Researcher: The target is a KTSC domain-containing protein from Thermosporothrix, possibly just one domain of it: MQQQNDFEVRAGKERIYTGNDAKEAHEVFKAAALKPEYYDRTIDLLYKGRLVAGFKERIGYRPTEDNRKQTDS

The starting design is an 86-residue minibinder: SKNLIKYMKKFFNTVKKLAKAKSDNEAFEYFAEIVPALEKIAEQLGKKKRRKVLRKLQKYLTKVLKKAGLSWLEFIAEQAFKRLMQ

Predicted starting complex, target first:
């Protein structure tokens, strides 16, 4: 019963999932990609230490309290 | 070039295995093998050709995923291709 986790999901440098279930890893990856608290970082999905997919919200974009779409400018 | 043809063959052969995977983990394992092949394909192409070729490969892979009942992989595949087309 050697403990080896093939899948890893990271939010920036924080490991938010380790395990051996591909669908569970995918669900964590997809859910993290939608979380506002992770907006400023990449979400990475790794398999056996290799990056398989990365999600990056548009770097430089951030929500603003100022709603400029409503103004006639 | 000879390297481009080699990596294209790797991509298509691995997609074929992906379509026949017996479990979600096996399917993901084959998908994970596709990523380095795509990286090598992208390296062989100029920026303009890279987007054109990778978009065609993405369309093909997406079609295979849908037909094989592996739609859950579509989001991950989209992110992998998007990164490589940048």
């Amino acid at each position: 019963m050697q403990q080896q986790n093939d899948f890893e999901v990271r939010a920036g440098k924080e490991r938010i999932y380790t395990g051996n279930d591909a669908k569970e890893a995918h669900e964590v990856f997809k859910a993290a990609a939608l979380k506002p608290e992770y907006y400023d970082r990449t979400i990475d999905l790794l398999y056996k230490g290799r990056l398989v997919a990365g999600f990056k919200e548009r770097i430089g974009y951030r929500p603003t309290e100022d709603n400029r779409k409503q103004t006639d400018s | 070039s000879k390297n481009l043809i080699k990596y294209m063959k790797k991509f298509f052969n691995t997609v074929k295995k992906l379509a026949k995977a017996k479990s979600d983990n096996e399917a993901f394992e084959y998908f994970a093998e596709i990523v380095p092949a795509l990286e090598k394909i992208a390296e062989q192409l100029g920026k303009k050709k890279r987007r054109k070729v990778l978009r065609k490969l993405q369309k093909y892979l997406t079609k295979v995923l849908k037909k094989a009942g592996l739609s859950w992989l579509e989001f991950i595949a989209e992110q992998a291709f998007k990164r490589l087309m940048q």

How does it sit?

Modeller: These structures and outcomes are computed rather than measured, so they may be mistaken. On binder helix 2, Phe28 nestles among target Phe7, Ala22, Leu45, Tyr47 and Val52, while Asn25 hydrogen-bonds to the target backbone. On helix 4, Trp72, Phe75, Ile76 and Gln79 lie along the target helix bearing His26 and Phe29.

Researcher: The first trial changes binder Glu29 to Gln and Ile76 to Ala. Glu29 rests on target Tyr47, and Ile76 on target His26, Phe29 and Leu45. How does this affect predicted affinity?

Modeller: It probably raises it, and both changes carry forward. Gln29 still meets target Tyr47, while Ala76 gives up the isoleucine's packing and makes a backbone hydrogen bond to target His26. A smaller side chain may let the helix settle better, though this trial cannot separate the changes.

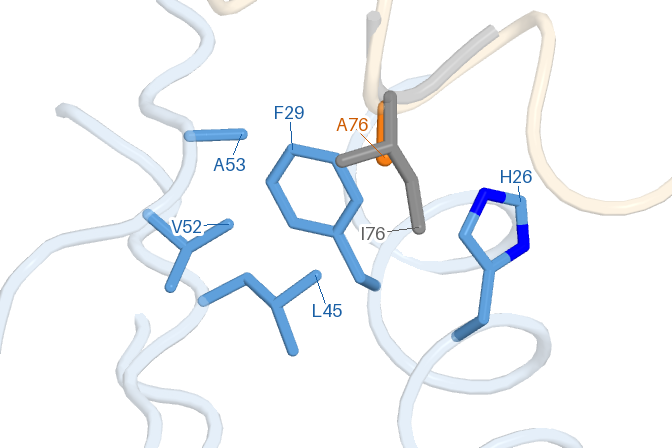
Ile76 to Ala, with the old side chain gray, the new one orange, and target residues including His26, Phe29 and Leu45 blue. Throughout, dashed lines are the polar contacts of just the one model drawn; the description keeps to bonds found in a majority of the models.

Researcher: Suppose we change Asp24 to Ser, Asn25 to Asp, Phe28 to Arg and Arg83 to His. Asp24 grazes target Ala22 and Lys23, Asn25 meets target Phe7 and the backbone of Asn20 and Ala22, Phe28 fills its pocket, and Arg83 leans on target Leu51. Is that an upgrade?

Modeller: No, a large predicted downgrade, with no reliable binding pose. Putting charged arginine in a hydrophobic pocket is a plausible cause, but the other changes may contribute.

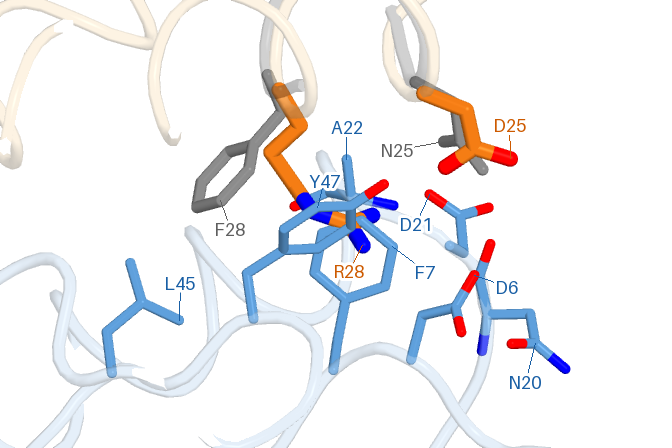
Phe28 to Arg and Asn25 to Asp, overlaid on the earlier pose near target Phe7, Asn20, Ala22 and Tyr47.

Researcher: Binder Phe75 lies against target Phe29, Lys30 and Ala33. How does Phe75 to Trp affect the favourability of binding?

Modeller: It goes down in the prediction, so Phe75 stays. Tryptophan keeps those partners and reaches target Phe55, and binder Ala76 gains packing against target His26 and Phe29. The added contacts do not explain the decline.

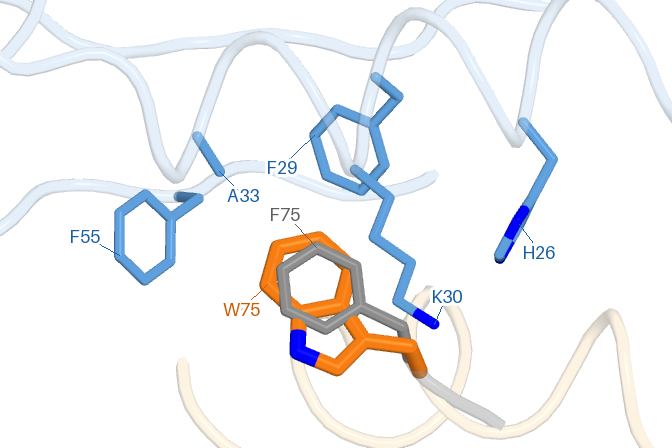
Phe75 to Trp among target Phe29, Lys30, Ala33 and Phe55.

Researcher: Binder Trp72 covers target Ala22, Lys23 and His26, with a backbone hydrogen bond to the last, and Phe75 covers target Phe29, Lys30 and Ala33. If we change Trp72 to His and Phe75 to Asp, do we lose affinity?

Modeller: Yes, predicted affinity falls sharply, and no dependable pose emerges. Smaller, more polar side chains probably cover this helix face poorly, though neither change is tested alone.

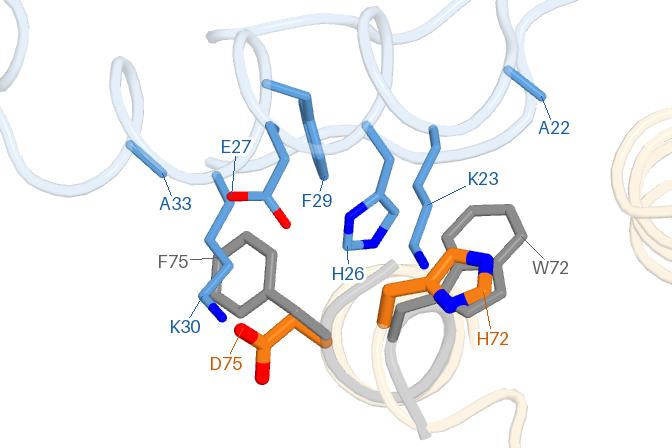
Trp72 to His and Phe75 to Asp, placed on the earlier pose beside target Lys23, His26, Phe29 and Lys30.

Researcher: Binder Gln29 rests on target Tyr47. Should I prioritize changing Gln29 back to Glu?

Modeller: There is no particular reason to, as predicted binding is about the same, and Gln29 stays. Glutamate meets target Tyr47 too, so charge seems unimportant here. This points to Ile76 to Ala as the source of the first gain.

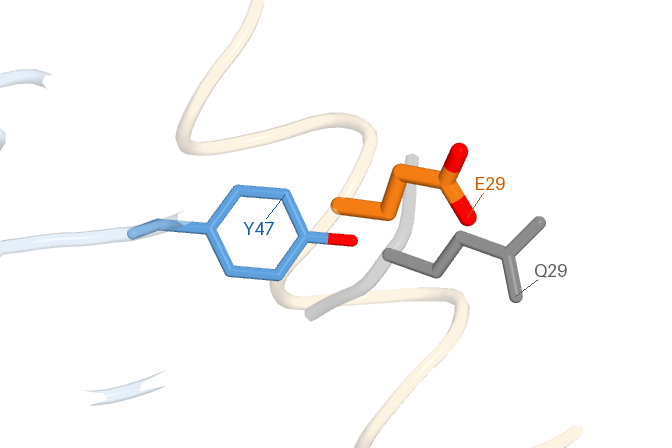
Gln29 to Glu beside target Tyr47.

Researcher: Binder Pro36 only brushes target Arg50. What does Pro36 to Tyr do to affinity?

Modeller: It is predicted to raise it, making this the best design so far. Tyrosine also only brushes target Arg50, while binder Asp24 now packs against target Lys23. Proline lacks the backbone hydrogen a regular helix needs, so removing it may help helix 2 more than the new ring does.

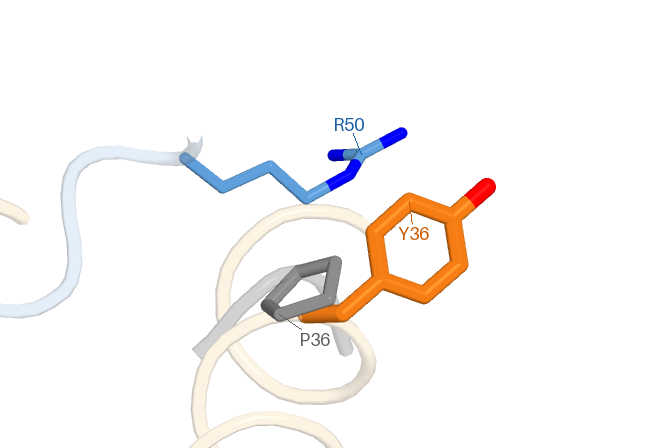
Pro36 to Tyr near target Arg50.

Researcher: Binder Phe28 sits among target Phe7, Ala22, Leu45, Tyr47 and Val52. Would Phe28 to Tyr be an upgrade?

Modeller: No, a large downgrade in modelled binding. The ring keeps its neighbours and adds target His26. Since only a hydroxyl is new, the pocket probably lacks room for it or cannot repay the cost of stripping away its water.

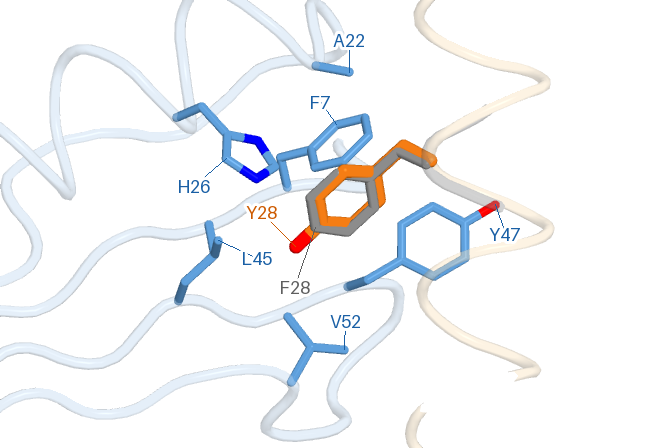
Phe28 to Tyr among target Phe7, His26, Leu45, Tyr47 and Val52.

Researcher: Consider Asn25 to His, Tyr36 to Met, Trp72 to Phe and Ala76 to Val. Asn25 holds the target backbone at Asn20 and Ala22, Tyr36 skims target Arg50, Trp72 covers target Ala22, Lys23 and His26, and Ala76 hydrogen-bonds to that histidine. How does the favourability of binding respond?

Modeller: It drops steeply in the prediction, leaving the binder's placement uncertain. Lost hydrogen bonds at 25, less coverage at 72 or crowding at 76 could each contribute.

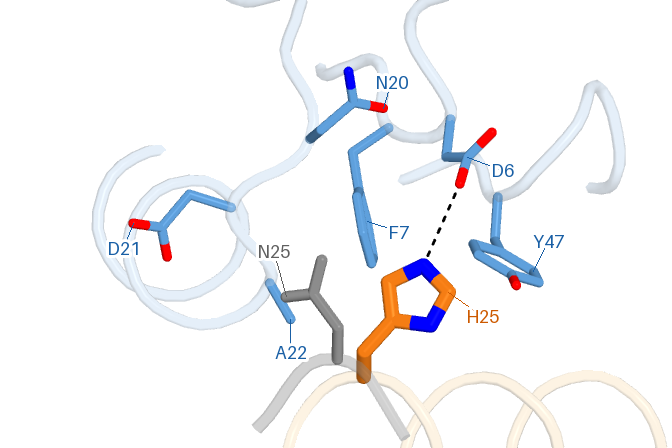
Asn25 to His near target Phe7, Asn20 and Ala22.

Researcher: Binder Glu39 just reaches target Leu51, and Phe75 contacts target Phe29, Lys30 and Ala33. With Glu39 to Arg and Phe75 to Gln, do we lose affinity?

Modeller: Yes, a large loss is predicted, without a trustworthy pose. As with aspartate, a polar residue at 75 may suit this hydrophobic patch badly, although Arg39 could share the blame.

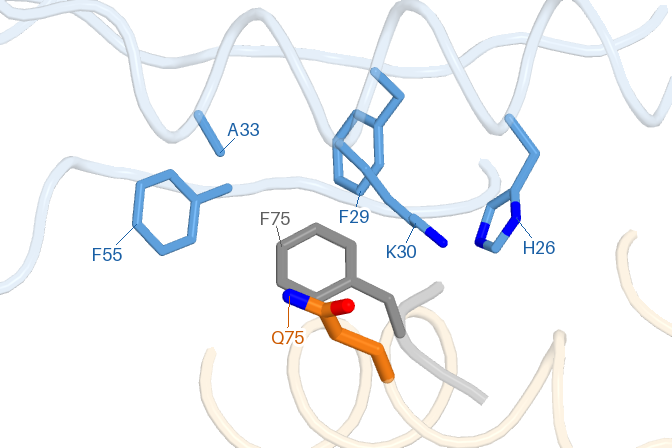
Phe75 to Gln beside target Phe29, Lys30 and Ala33.

Researcher: Another trial combines Asp24 to Trp, Glu39 to Arg, Leu73 to Val and Ala76 to Pro. Asp24 meets target Lys23, Glu39 and Leu73 lightly touch target Leu51 and His26 respectively, and Ala76 hydrogen-bonds to that histidine. Should I prioritize it?

Modeller: No, expected binding falls a long way, and no clear pose remains. Proline may distort helix 4 where it meets the target, but its effect is not isolated.

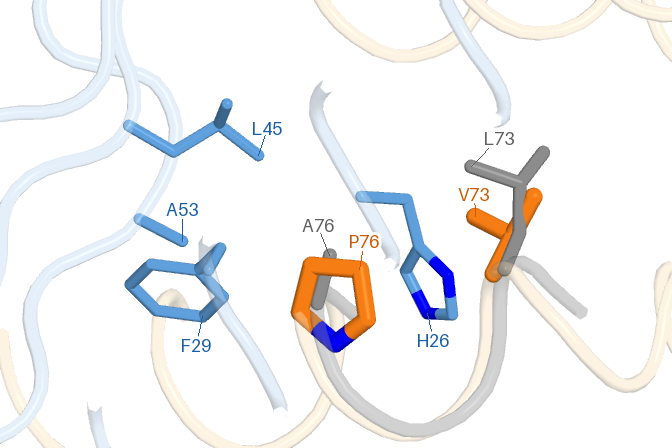
Ala76 to Pro and Leu73 to Val near target His26, Phe29 and Leu45.

Researcher: Binder Phe31 presses against target Val52. How does Phe31 to Trp change affinity?

Modeller: It probably lowers it greatly, according to the prediction. Tryptophan retains the packing and adds a hydrogen bond to the backbone of target Val52, so the contacts do not account for the loss. The larger ring may fit awkwardly.

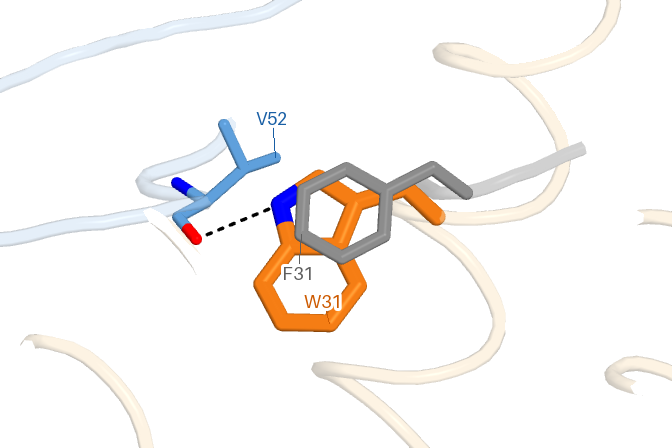
Phe31 to Trp beside target Val52.

Researcher: Suppose we change Asp24 to Asn, Glu43 to Ala, Ala76 to Thr and Gln79 to Trp. Asp24 meets target Lys23, Glu43 has no lasting target contact, Ala76 hydrogen-bonds to target His26, and Gln79 lies against target Phe29 and Phe55. Is that an upgrade?

Modeller: No, a large predicted downgrade. Trp79 trades target Phe29 for Gly54, Thr76 hydrogen-bonds to target His26, and Asn24 only grazes target Ala22 and Lys23. Binder Asn25 also loses target Phe7. Extra bulk on helix 4 might shift the whole interface, though no single change can be blamed.

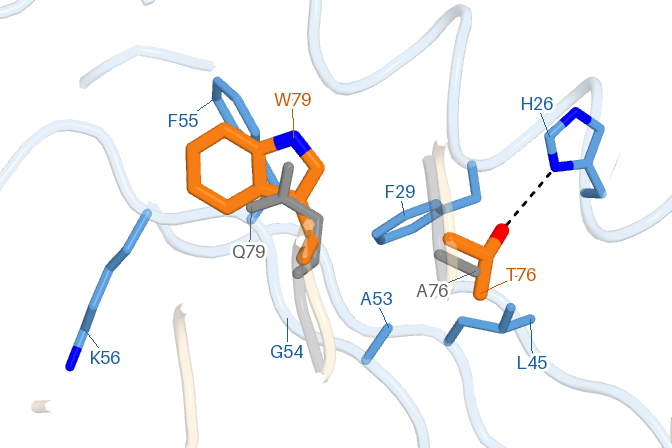
Gln79 to Trp and Ala76 to Thr near target His26, Phe29, Gly54 and Phe55.

Researcher: Now take Lys2 to Pro, Gln29 to Glu, Tyr36 to Gln and Glu78 to Lys. Lys2 and Glu78 have no consistent target partner, while Gln29 and Tyr36 skim target Tyr47 and Arg50 respectively. What happens to the favourability of binding?

Modeller: It goes up in the prediction, and all four changes enter the best design so far. Glu29 packs more fully against target Tyr47, as does Gln36 against target Arg50. Since Glu29 alone makes little difference in the earlier trial, Gln36 is a plausible contributor, but indirect effects from Pro2 or Lys78 remain possible.

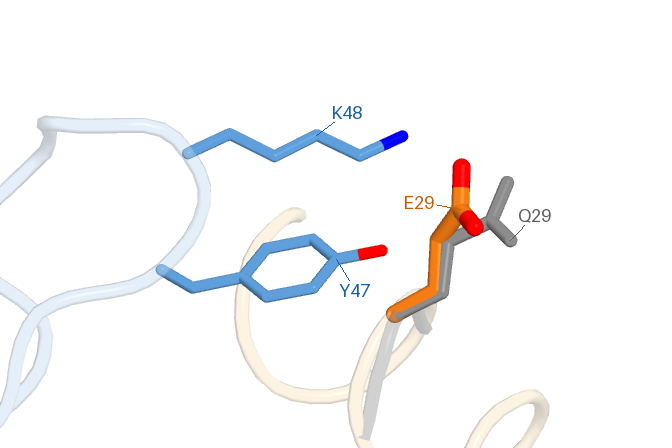
Gln29 to Glu near target Tyr47 and Lys48.

Researcher: What about binder Asp24 to Asn, Tyr30 to Lys, Gln36 to Pro and Ala76 to Val? Asp24 grazes target Ala22 and Lys23, Tyr30 has no regular target contact, Gln36 rests on target Arg50, and Ala76 hydrogen-bonds to target His26. Do we lose affinity?

Modeller: Yes, computed affinity falls heavily. Asn24 and binder Lys30 leave their contacts unchanged, Pro36 hardly reaches target Arg50, and Val76 swaps the hydrogen bond for packing against target His26, Phe29 and Leu45, much like the original isoleucine. Together, the last two changes may undo the earlier gains.

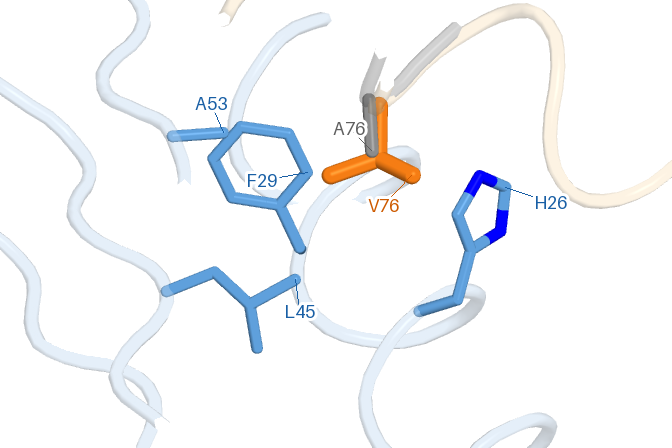
Ala76 to Val among target His26, Phe29 and Leu45.

Researcher: Binder Gln79 contacts target Phe29 and Phe55, while Gln86, at the chain's end, has no lasting target partner. Should I prioritize Gln79 to His with Gln86 to Asn?

Modeller: No, deprioritize it, as predicted binding falls. His79 keeps target Phe55 but loses Phe29, and Asn86 gains no contact. A rigid ring may span the two target aromatics less well than flexible glutamine, though the changes are not separated.

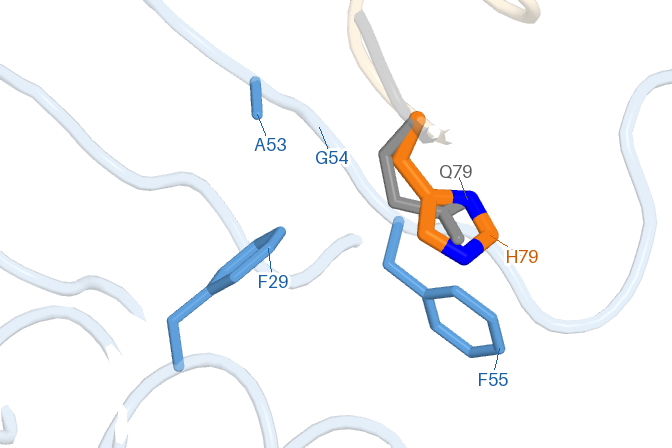
Gln79 to His beside target Phe29 and Phe55.

Researcher: Consider Phe28 to Trp, Val35 to Trp, Ala76 to Phe and Gln79 to Val. Phe28 occupies the pocket by target Phe7, Val35 touches target Val52, Ala76 hydrogen-bonds to target His26, and Gln79 spans target Phe29 and Phe55. How does affinity change?

Modeller: It is expected to fall greatly, and the binder has no convincing placement. Several enlarged side chains probably overfill the interface, but their individual effects are unknown.

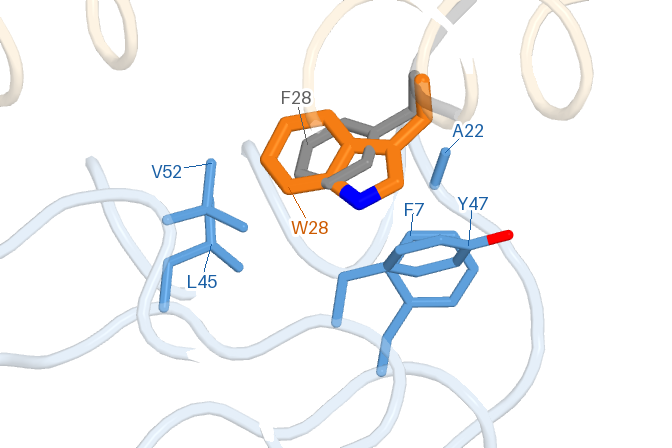
Phe28 to Trp, superimposed on the earlier pose among target Phe7, Leu45, Tyr47 and Val52.

Researcher: Which design is best overall?

Modeller: The one from the trial that introduces Gln36: SPNLIKYMKKFFNTVKKLAKAKSDNEAFEYFAEIVQALEKIAEQLGKKKRRKVLRKLQKYLTKVLKKAGLSWLEFAAKQAFKRLMQ

It differs from the start by Lys2 to Pro, Pro36 to Gln, Ile76 to Ala and Glu78 to Lys. Its predicted binding is far better, and its interface is modelled with confidence.

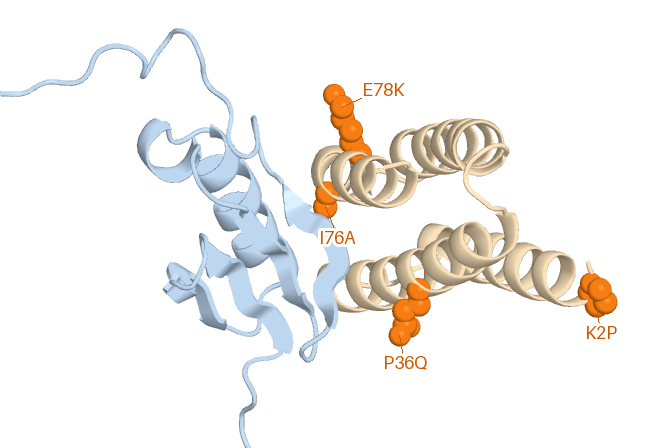
The final complex, with the target pale blue, the binder pale orange, and side chains that differ from the start as orange spheres.

Researcher: What does this target want from a binder?

Modeller: On helix 2, the predictions favor phenylalanine at 28 in the hydrophobic pocket and at 31 against target Val52. The best design also keeps Asn25 bonded to the target backbone, with Ala32 and Val35 against the strands. Position 29 accepts glutamate or glutamine, and 36 appears to prefer glutamine or tyrosine to proline.

On helix 4, they favor aromatic Trp72 and Phe75, a small alanine at 76 beside target His26, and Gln79 across target Phe29 and Phe55, although the evidence for 72 and 79 comes only from combined changes. They argue against tyrosine at 28 and tryptophan at 31 or 75, despite the added contacts, and more tentatively against charge at 28, polar residues at 75, and bulk or proline at 76.